# Mutating a minibinder against a pentapeptide repeat protein

The target is a pentapeptide repeat-containing protein from Microbacterium.

Target sequence: MARSSTPLAPRISAPDLPATLDPATLRPRIEVIAALVEGLSGEVDASNAHLSESVLRDVDVARLDLSRSRLVDVDIQELRGVEINGRETRWQTVRVTGGRVATLDLSRSSLSGVEFRGLRVDYLTLAGCDAFDVLFVDCIIGSLDAPQAKLGRVAFEGCRVDDVDNRGWKIEHVDLRGLDAVRYLDMAGLRGATMGDQQVTALGRHFAAAVGVDVRD

Starting binder: MIEITIRVFISPFEHKNKIYIIIHLRVRLPDDDDSYYTFTIIIVIDLDDGKGEFIYLRLTLYR

The predicted pose of the binder on its target:
Amino acid sequence: MARSSTPLAPRISAPDLPATLDPATLRPRIEVIAALVEGLSGEVDASNAHLSESVLRDVDVARLDLSRSRLVDVDIQELRGVEINGRETRWQTVRVTGGRVATLDLSRSSLSGVEFRGLRVDYLTLAGCDAFDVLFVDCIIGSLDAPQAKLGRVAFEGCRVDDVDNRGWKIEHVDLRGLDAVRYLDMAGLRGATMGDQQVTALGRHFAAAVGVDVRD
Amino acid sequence: MIEITIRVFISPFEHKNKIYIIIHLRVRLPDDDDSYYTFTIIIVIDLDDGKGEFIYLRLTLYR
Repeated sequence: MARSSTPLAPRISAPDLPATLDPATLRPRIEVIAALVEGLSGEVDASNAHLSESVLRDVDVARLDLSRSRLVDVDIQELRGVEINGRETRWQTVRVTGGRVATLDLSRSSLSGVEFRGLRVDYLTLAGCDAFDVLFVDCIIGSLDAPQAKLGRVAFEGCRVDDVDNRGWKIEHVDLRGLDAVRYLDMAGLRGATMGDQQVTALGRHFAAAVGVDVRD
Repeated sequence: MIEITIRVFISPFEHKNKIYIIIHLRVRLPDDDDSYYTFTIIIVIDLDDGKGEFIYLRLTLYR
């Protein structure tokens, strides 16, 4: 009968970066190691790339295409833009700190050991993604569109979101206590997540409706 | 009759003296619970001359 476990926290570590980074830029299918990529702007195609032990600094794009790329030990500092296309990417030990993005598309991506800190995103999609050990800190998200996501050890600290599409979630150790959400599209689909008492009270009418309770004033 | 469920997200976003109007549509067809289509439409308005232009339409099927 004992409830001995709290949700396990995401395992997050800083990207492992060498002491010296060489200037680089990005192009399709490029492979870079130990690179400093500064000031990407306009429309940038970096699809099918492999970036490791590298820093992206001061990105400010209309569009950055990272589709099908792999990022391992990458530190992204100040990510700004209209559209960041991260479809079908693989992220391993990545930190994103600061910035504002209208659309961040991580659909069908695989995230392992990823931290998003101080980021504002109007539309974030994690549709069909696998996210294991992911932490959001001080993020503001308009819509979190994450149908069919598989989530393990995911947490939020000081985050806010308007809508979450959680239909089809398969989750373990998902801690929603640090996510101030206006609504979830599938209340029953939150099975297995962790919330605080005040969160549950604030969403009480939504939970009640999900089990067929007719709530009237 | 055929029932189609549509969700719409519209985000006006100002970047480098242009306003981007970004529209995401998600359409779910009635007899296919596991599949949906997404449409992304981007319209840009250049604040320097006020002209608008359609940039692109993207259609994706998720299964």

All structures and binding effects described here are computed predictions, and none has been measured.

## 1. H15Y

Problem: H15, on the binder's first strand, hydrogen-bonds to target D60 and rests against V82. Is the H15Y mutant predicted to lose or gain affinity relative to the starting binder?

Solution: It gains predicted affinity and becomes the current lead. Y15 hydrogen-bonds to the target backbone at G42 and D60 and lies across D60, V61, A62 and V82. The larger ring's reach probably outweighs the loss of a salt bridge from binder K16 and a hydrogen bond from binder S11.

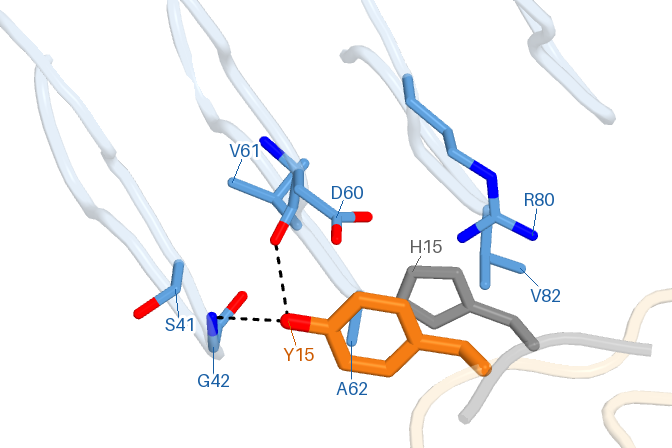
H15Y near target G42, D60, V61 and A62, with the old side chain gray, the new one orange and target residues blue. Here and below, any dashes link polar atoms that lie close in one sampled model; some don't hold up in repeat predictions, and the text doesn't count them.

## 2. T40R

Problem: T40, on the binder's third strand, makes no lasting contact with the target. Is T40R predicted to be a poorer binder than the current lead?

Solution: No, a better one, and the mutation is kept. R40 forms salt bridges with target E83 and D105. A long, positive side chain seems to reach an acidic pair that threonine is too short to engage.

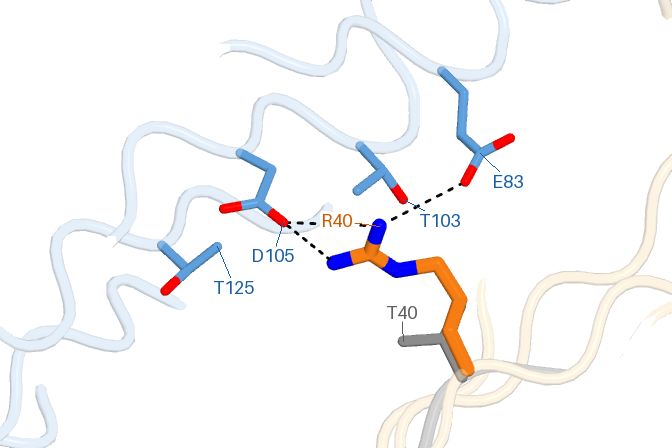
T40R beside target E83, T103 and D105.

## 3. F13Y and I22P

Problem: Binder F13, on the first strand, sits against target G81, V82, R100 and A102. Binder I22, on the second, touches V82 too. Is the F13Y, I22P mutant predicted to bind more strongly or more weakly than the current lead?

Solution: More weakly, so neither mutation is kept. Y13 adds hydrogen bonds to the target backbone at G81 and R100, while P22 only grazes the surface. Proline lacks the backbone NH used in strand pairing and may disturb the sheet, though this mutant cannot separate the two effects.

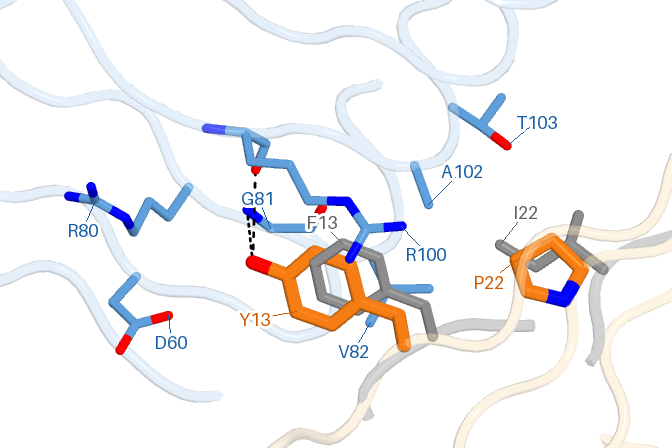
F13Y and I22P with target G81, V82, R100, A102 and T103.

## 4. F13N

Problem: The binder's F13 ring covers target G81, V82, R100 and A102. Could you tell me whether F13N loses or gains predicted affinity relative to the current lead?

Solution: It loses a great deal and is set aside. The mutant cannot be placed reliably on the target, so its contacts are unknown. Small, polar asparagine probably cannot replace the ring's broad packing surface.

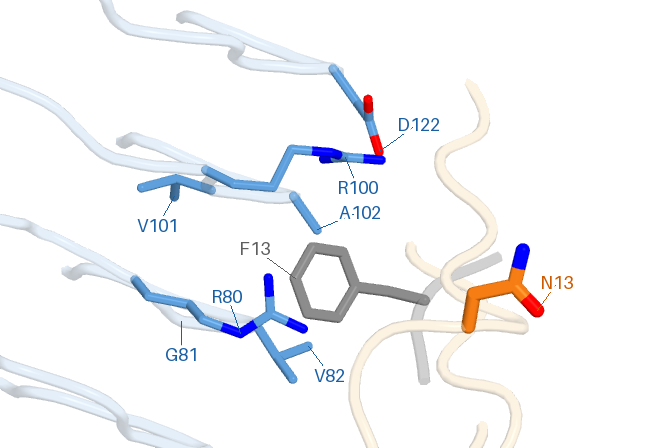
F13N laid onto the earlier design's pose, near target G81, V82, R100 and A102.

## 5. F13L and Y20G

Problem: Binder F13 and the second-strand Y20 both lean on target V82. Is the F13L, Y20G mutant expected to be a poorer binder than the current lead?

Solution: Yes, far poorer, and the lead stands. No dependable bound arrangement emerges. Leucine is hydrophobic but has no flat face, while glycine removes a side chain and tends to loosen strands. Either could be responsible.

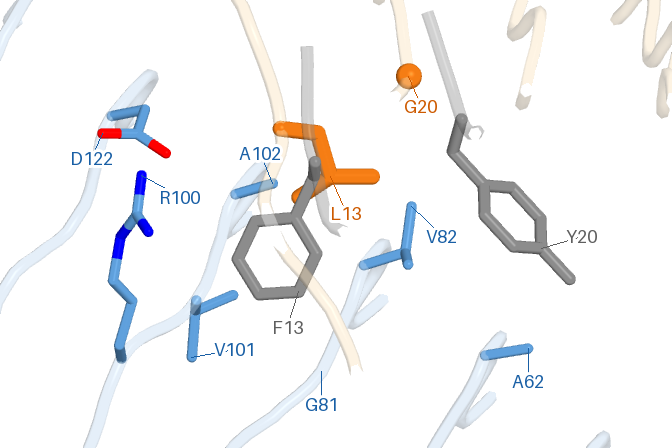
F13L and Y20G with target A62, G81, V82 and R100.

## 6. S11F and Y15P

Problem: On the binder's first strand, S11 hydrogen-bonds to target D122 in the lead's model, and Y15 to the target backbone at G42 and D60. Is the S11F, Y15P mutant a stronger or weaker predicted binder than the current lead?

Solution: Much weaker, and both mutations are dropped. Its position on the target is uncertain. Phenylalanine may crowd target D122, and proline may distort the strand as well as removing the tyrosine's contacts.

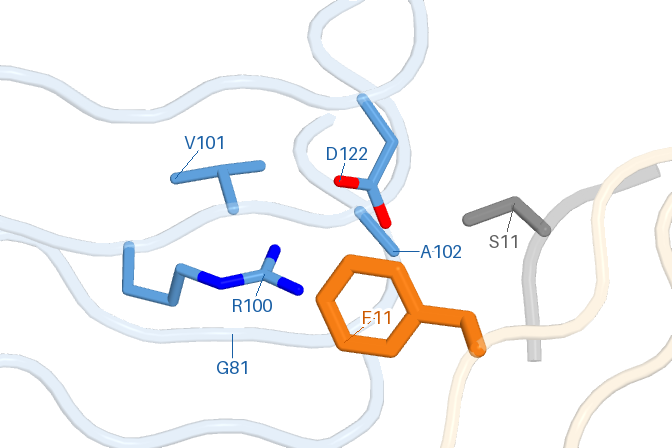
S11F laid onto the earlier design's pose, near target R100, A102 and D122.

## 7. F13Y and H24N

Problem: Binder F13 lies over the patch around target G81 and R100. H24, on the binder's second strand, hydrogen-bonds to target T103 and touches Y123. Does the F13Y, H24N mutant lose or gain predicted affinity against the current lead?

Solution: It gains a great deal, and both mutations are carried forward. Y13 keeps the ring's packing and hydrogen-bonds to the target backbone at G81 and R100. N24 retains the bond to target T103 and the contact with Y123. Binder I22 now reaches target E83 and T103, and binder R7 pairs with target D165. The added hydroxyl may help, or the smaller asparagine may let the sheets settle together; this mutant alone cannot say which.

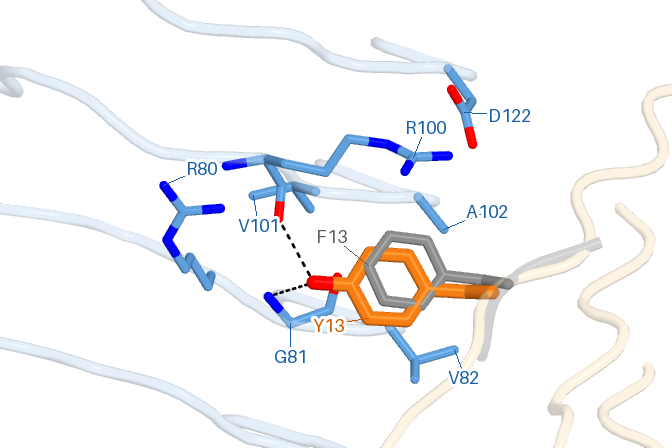
F13Y among target G81, V82, R100 and A102.

## 8. Y62D

Problem: Y62, on the binder's fourth strand, hydrogen-bonds to target R63 and N85 and lies against R87. Is Y62D modelled as a poorer binder than the current lead?

Solution: Yes, poorer, so Y62 stays. D62 forms a salt bridge with target R87, but the backbone of the binder's own R63 loses its hydrogen bond to that residue. Charge pairing apparently does not make up for tyrosine's reach and surface.

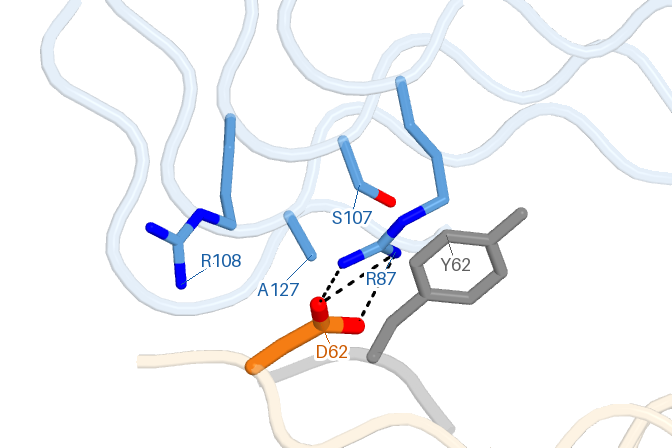
Y62D near target R87, S107 and R108, with the old binder laid onto the new pose.

## 9. R58H

Problem: R58, on the binder's fourth strand, forms a salt bridge with target E43 but lies near the like-charged target R63. Is R58H predicted to be stronger or weaker than the current lead?

Solution: Weaker, and it is not kept. H58 instead touches and hydrogen-bonds to target R87, while binder Y62 loses its bond to target N85. Giving up the salt bridge and unsettling the neighbours probably costs more than relief from repulsion returns.

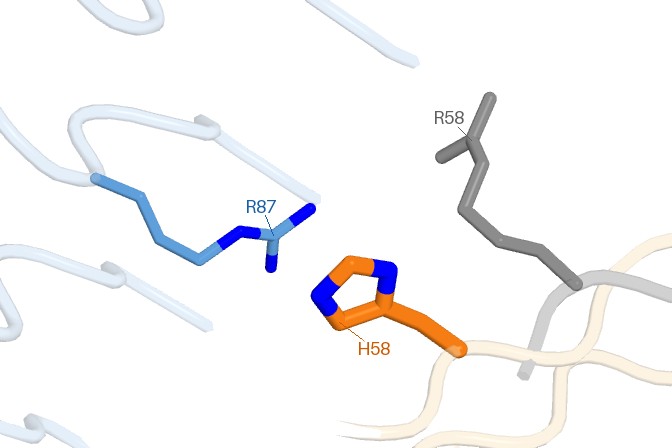
R58H beside target R87, with the old binder laid onto the new pose.

## 10. Y15H

Problem: Binder Y15 spans target D60, V61 and A62 and bonds to the backbone of G42 and D60. Would you expect the reversion Y15H to lose or gain affinity relative to the current lead?

Solution: It loses predicted affinity, so Y15 remains. H15 contacts only target D60. This agrees with the first mutant and suggests that tyrosine's longer reach still matters in the changed interface.

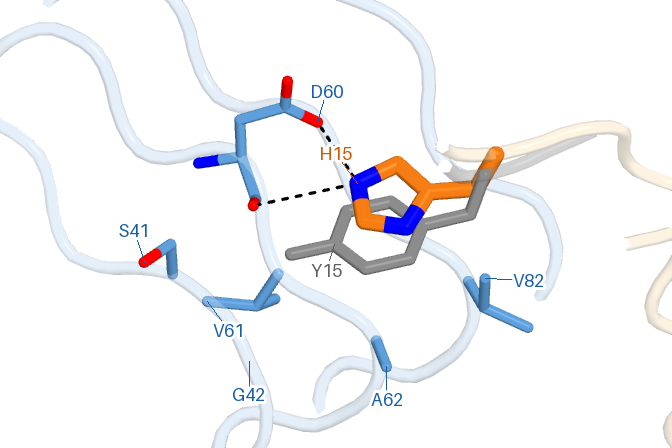
Y15H near target G42, D60, V61 and A62.

## 11. D33P and T60R

Problem: Neither D33, in a binder loop, nor T60, on its fourth strand, touches the target consistently. Is the D33P, T60R mutant predicted to bind more poorly than the current lead?

Solution: Yes, far more poorly, and it is discarded. The P33 backbone hydrogen-bonds to target R167, but R60 presses against target R87, and binder R7 loses its salt bridge to target D165. Repulsion between R60 and target R87 is a plausible cause, although the proline may contribute.

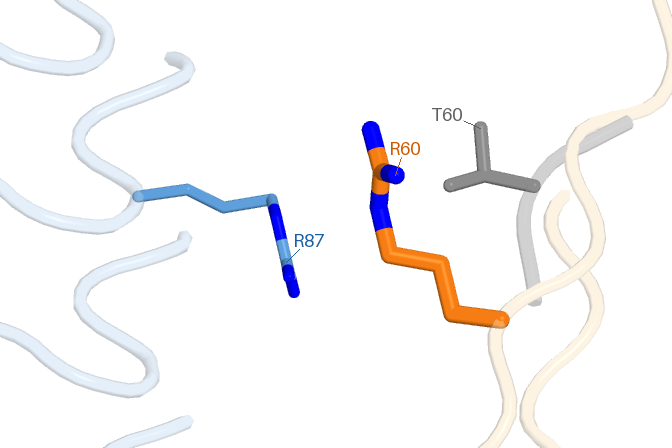
T60R beside target R87, with the old binder laid onto the new pose.

## 12. R26Q and Y62K

Problem: R26, on the binder's second strand, forms salt bridges with target D145 and D165, close to R167. Binder Y62 engages target R63, N85 and R87. Is the R26Q, Y62K mutant computed to bind more strongly or more weakly than the current lead?

Solution: More weakly, leaving the lead unchanged. Q26 hydrogen-bonds to target D145, D165 and R167 but offers no charge, while K62 puts a positive charge near target R87. Lost attraction, new repulsion and the missing ring could each play a part.

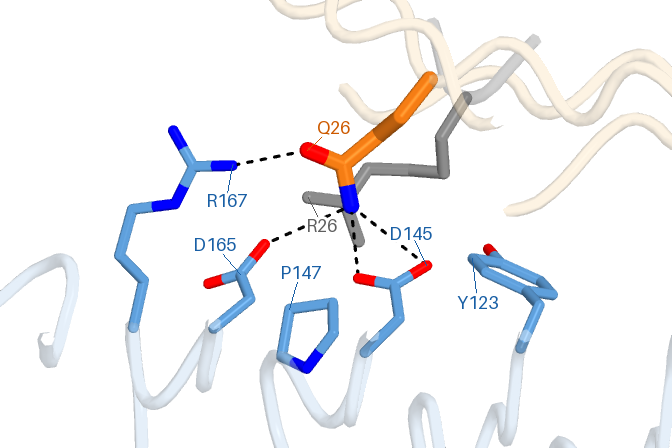
R26Q with target D145, D165 and R167.

## 13. Y13N and R40T

Problem: Binder Y13 covers target G81, V82, R100 and A102, and binder R40 bridges target E83 and D105. Can you say whether the Y13N, R40T mutant loses or gains predicted affinity relative to the current lead?

Solution: It loses heavily and is dropped. There is no trustworthy placement from which to read contacts. Removing both an aromatic anchor and a charged one probably leaves too little to hold the binder in position.

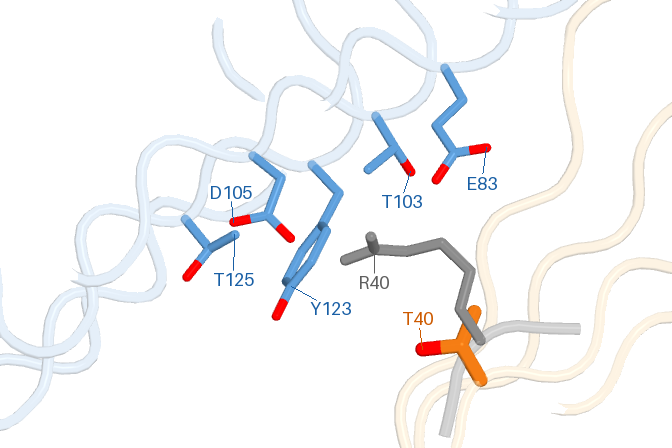
R40T laid onto the earlier design's pose, near target E83, T103 and D105.

## 14. Y20H

Problem: Binder Y20 rests on target A62 and V82. Is Y20H expected to be a poorer binder than the current lead?

Solution: No, a roughly equivalent one, and the lead retains Y20. H20 still touches target V82, though no longer A62. A smaller ring seems sufficient here.

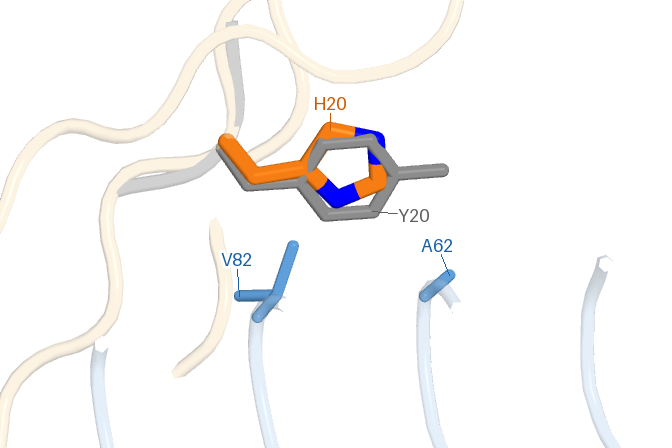
Y20H beside target A62 and V82.

## 15. Y13F

Problem: Besides packing with its ring, binder Y13 hydrogen-bonds to the target backbone at G81 and R100. Is Y13F a stronger or weaker predicted binder than the current lead?

Solution: Neither, it is about on par, and Y13 stays. F13 gives up those bonds but lies against target R80, G81, V82, R100, V101 and A102. The ring therefore seems to matter more than the hydroxyl. Since this mutant still carries N24, it also points to H24N as the main source of the seventh mutant's gain.

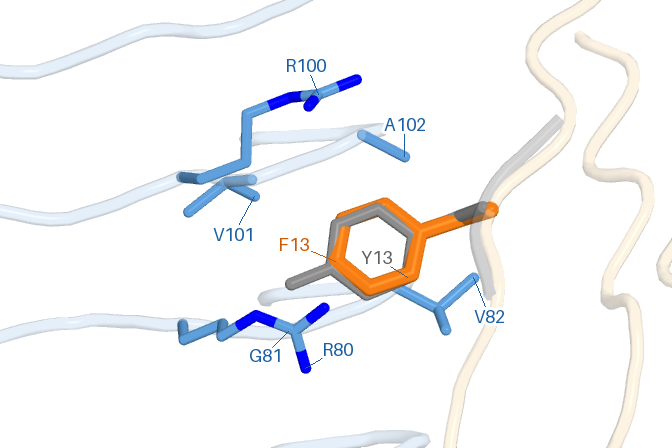
Y13F among target R80, G81, V82, R100, V101 and A102.

## 16. Y62V

Problem: Binder Y62 bonds to target R63 and N85 and leans on R87. Does Y62V lose or gain modelled affinity relative to the current lead?

Solution: It loses by a wide margin and is not adopted. V62 finds no stable contact, and binder R7 loses its salt bridge to target D165. Valine suits a strand, but is probably too short and nonpolar to engage this polar patch.

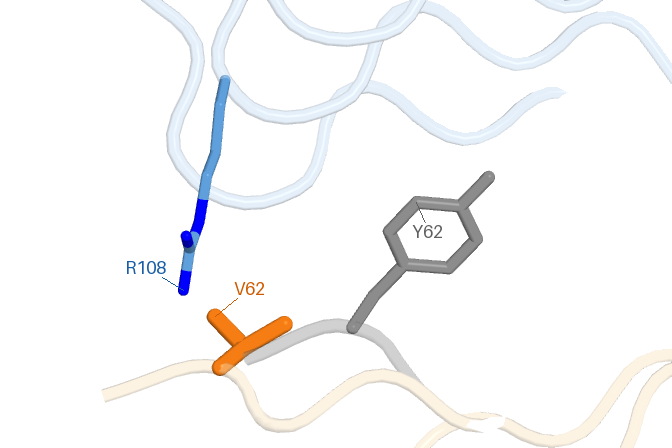
Y62V near target R108, with the old binder laid onto the new pose.

## 17. R40T

Problem: Binder R40 lies against target E83 and D105 and pairs with their charges. Is R40T alone predicted to be a poorer binder than the current lead?

Solution: Yes, far poorer, so R40 stays. T40 merely brushes target E83, and binder I22 loses contact with target E83 and T103. Binder R58 picks up a salt bridge to target D105, but comes near target R87 and apparently cannot compensate.

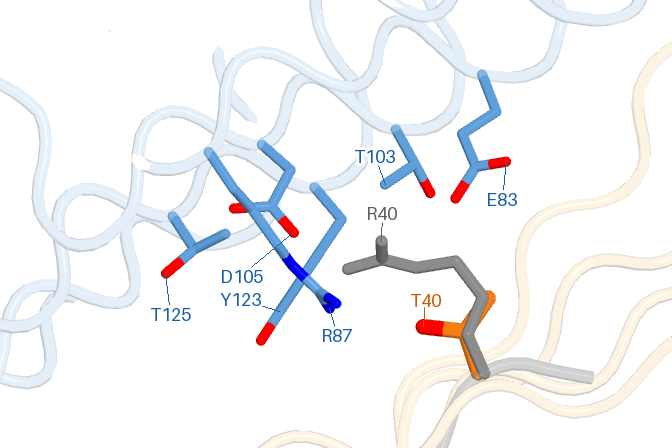
R40T with target E83, R87, T103 and D105.

## What the predictions favor

The best design overall is the seventh mutant, which carries F13Y, H15Y, H24N and T40R and is predicted to bind far better than the starting binder.

Final sequence: MIEITIRVFISPYEYKNKIYIIINLRVRLPDDDDSYYTFRIIIVIDLDDGKGEFIYLRLTLYR

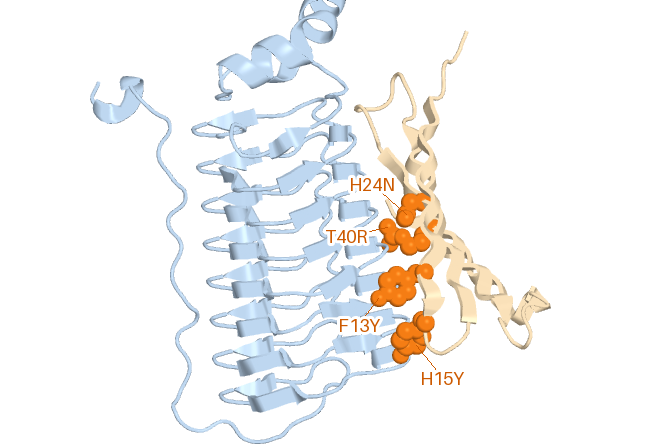
The final complex, with the target pale blue, the binder pale orange and side chains that differ from the start as orange spheres.

The predictions favor a binder sheet that combines aromatic rings with well-placed arginines. Binder position 13 wants phenylalanine or tyrosine over target G81, V82, R100 and A102. Tyrosine is preferred at 15, where it reaches the target backbone, and at 62, beside target N85 and R87. Position 20 accepts tyrosine or histidine. At 24, compact asparagine appears better than histidine, although their similar contacts do not explain why.

Arginine is favored opposite the target's acids, most clearly at binder position 40, facing E83 and D105, and also at 58, facing E43. The case for binder R26 and I22 rests only on double mutants.

The predictions argue against removing the rings at binder positions 13 and 62, or the charge at 40. More tentatively, since these mutations came in pairs, they disfavor proline or glycine in the contacting strands, a bulky residue at 11, and positive side chains at 60 or 62 next to target R87.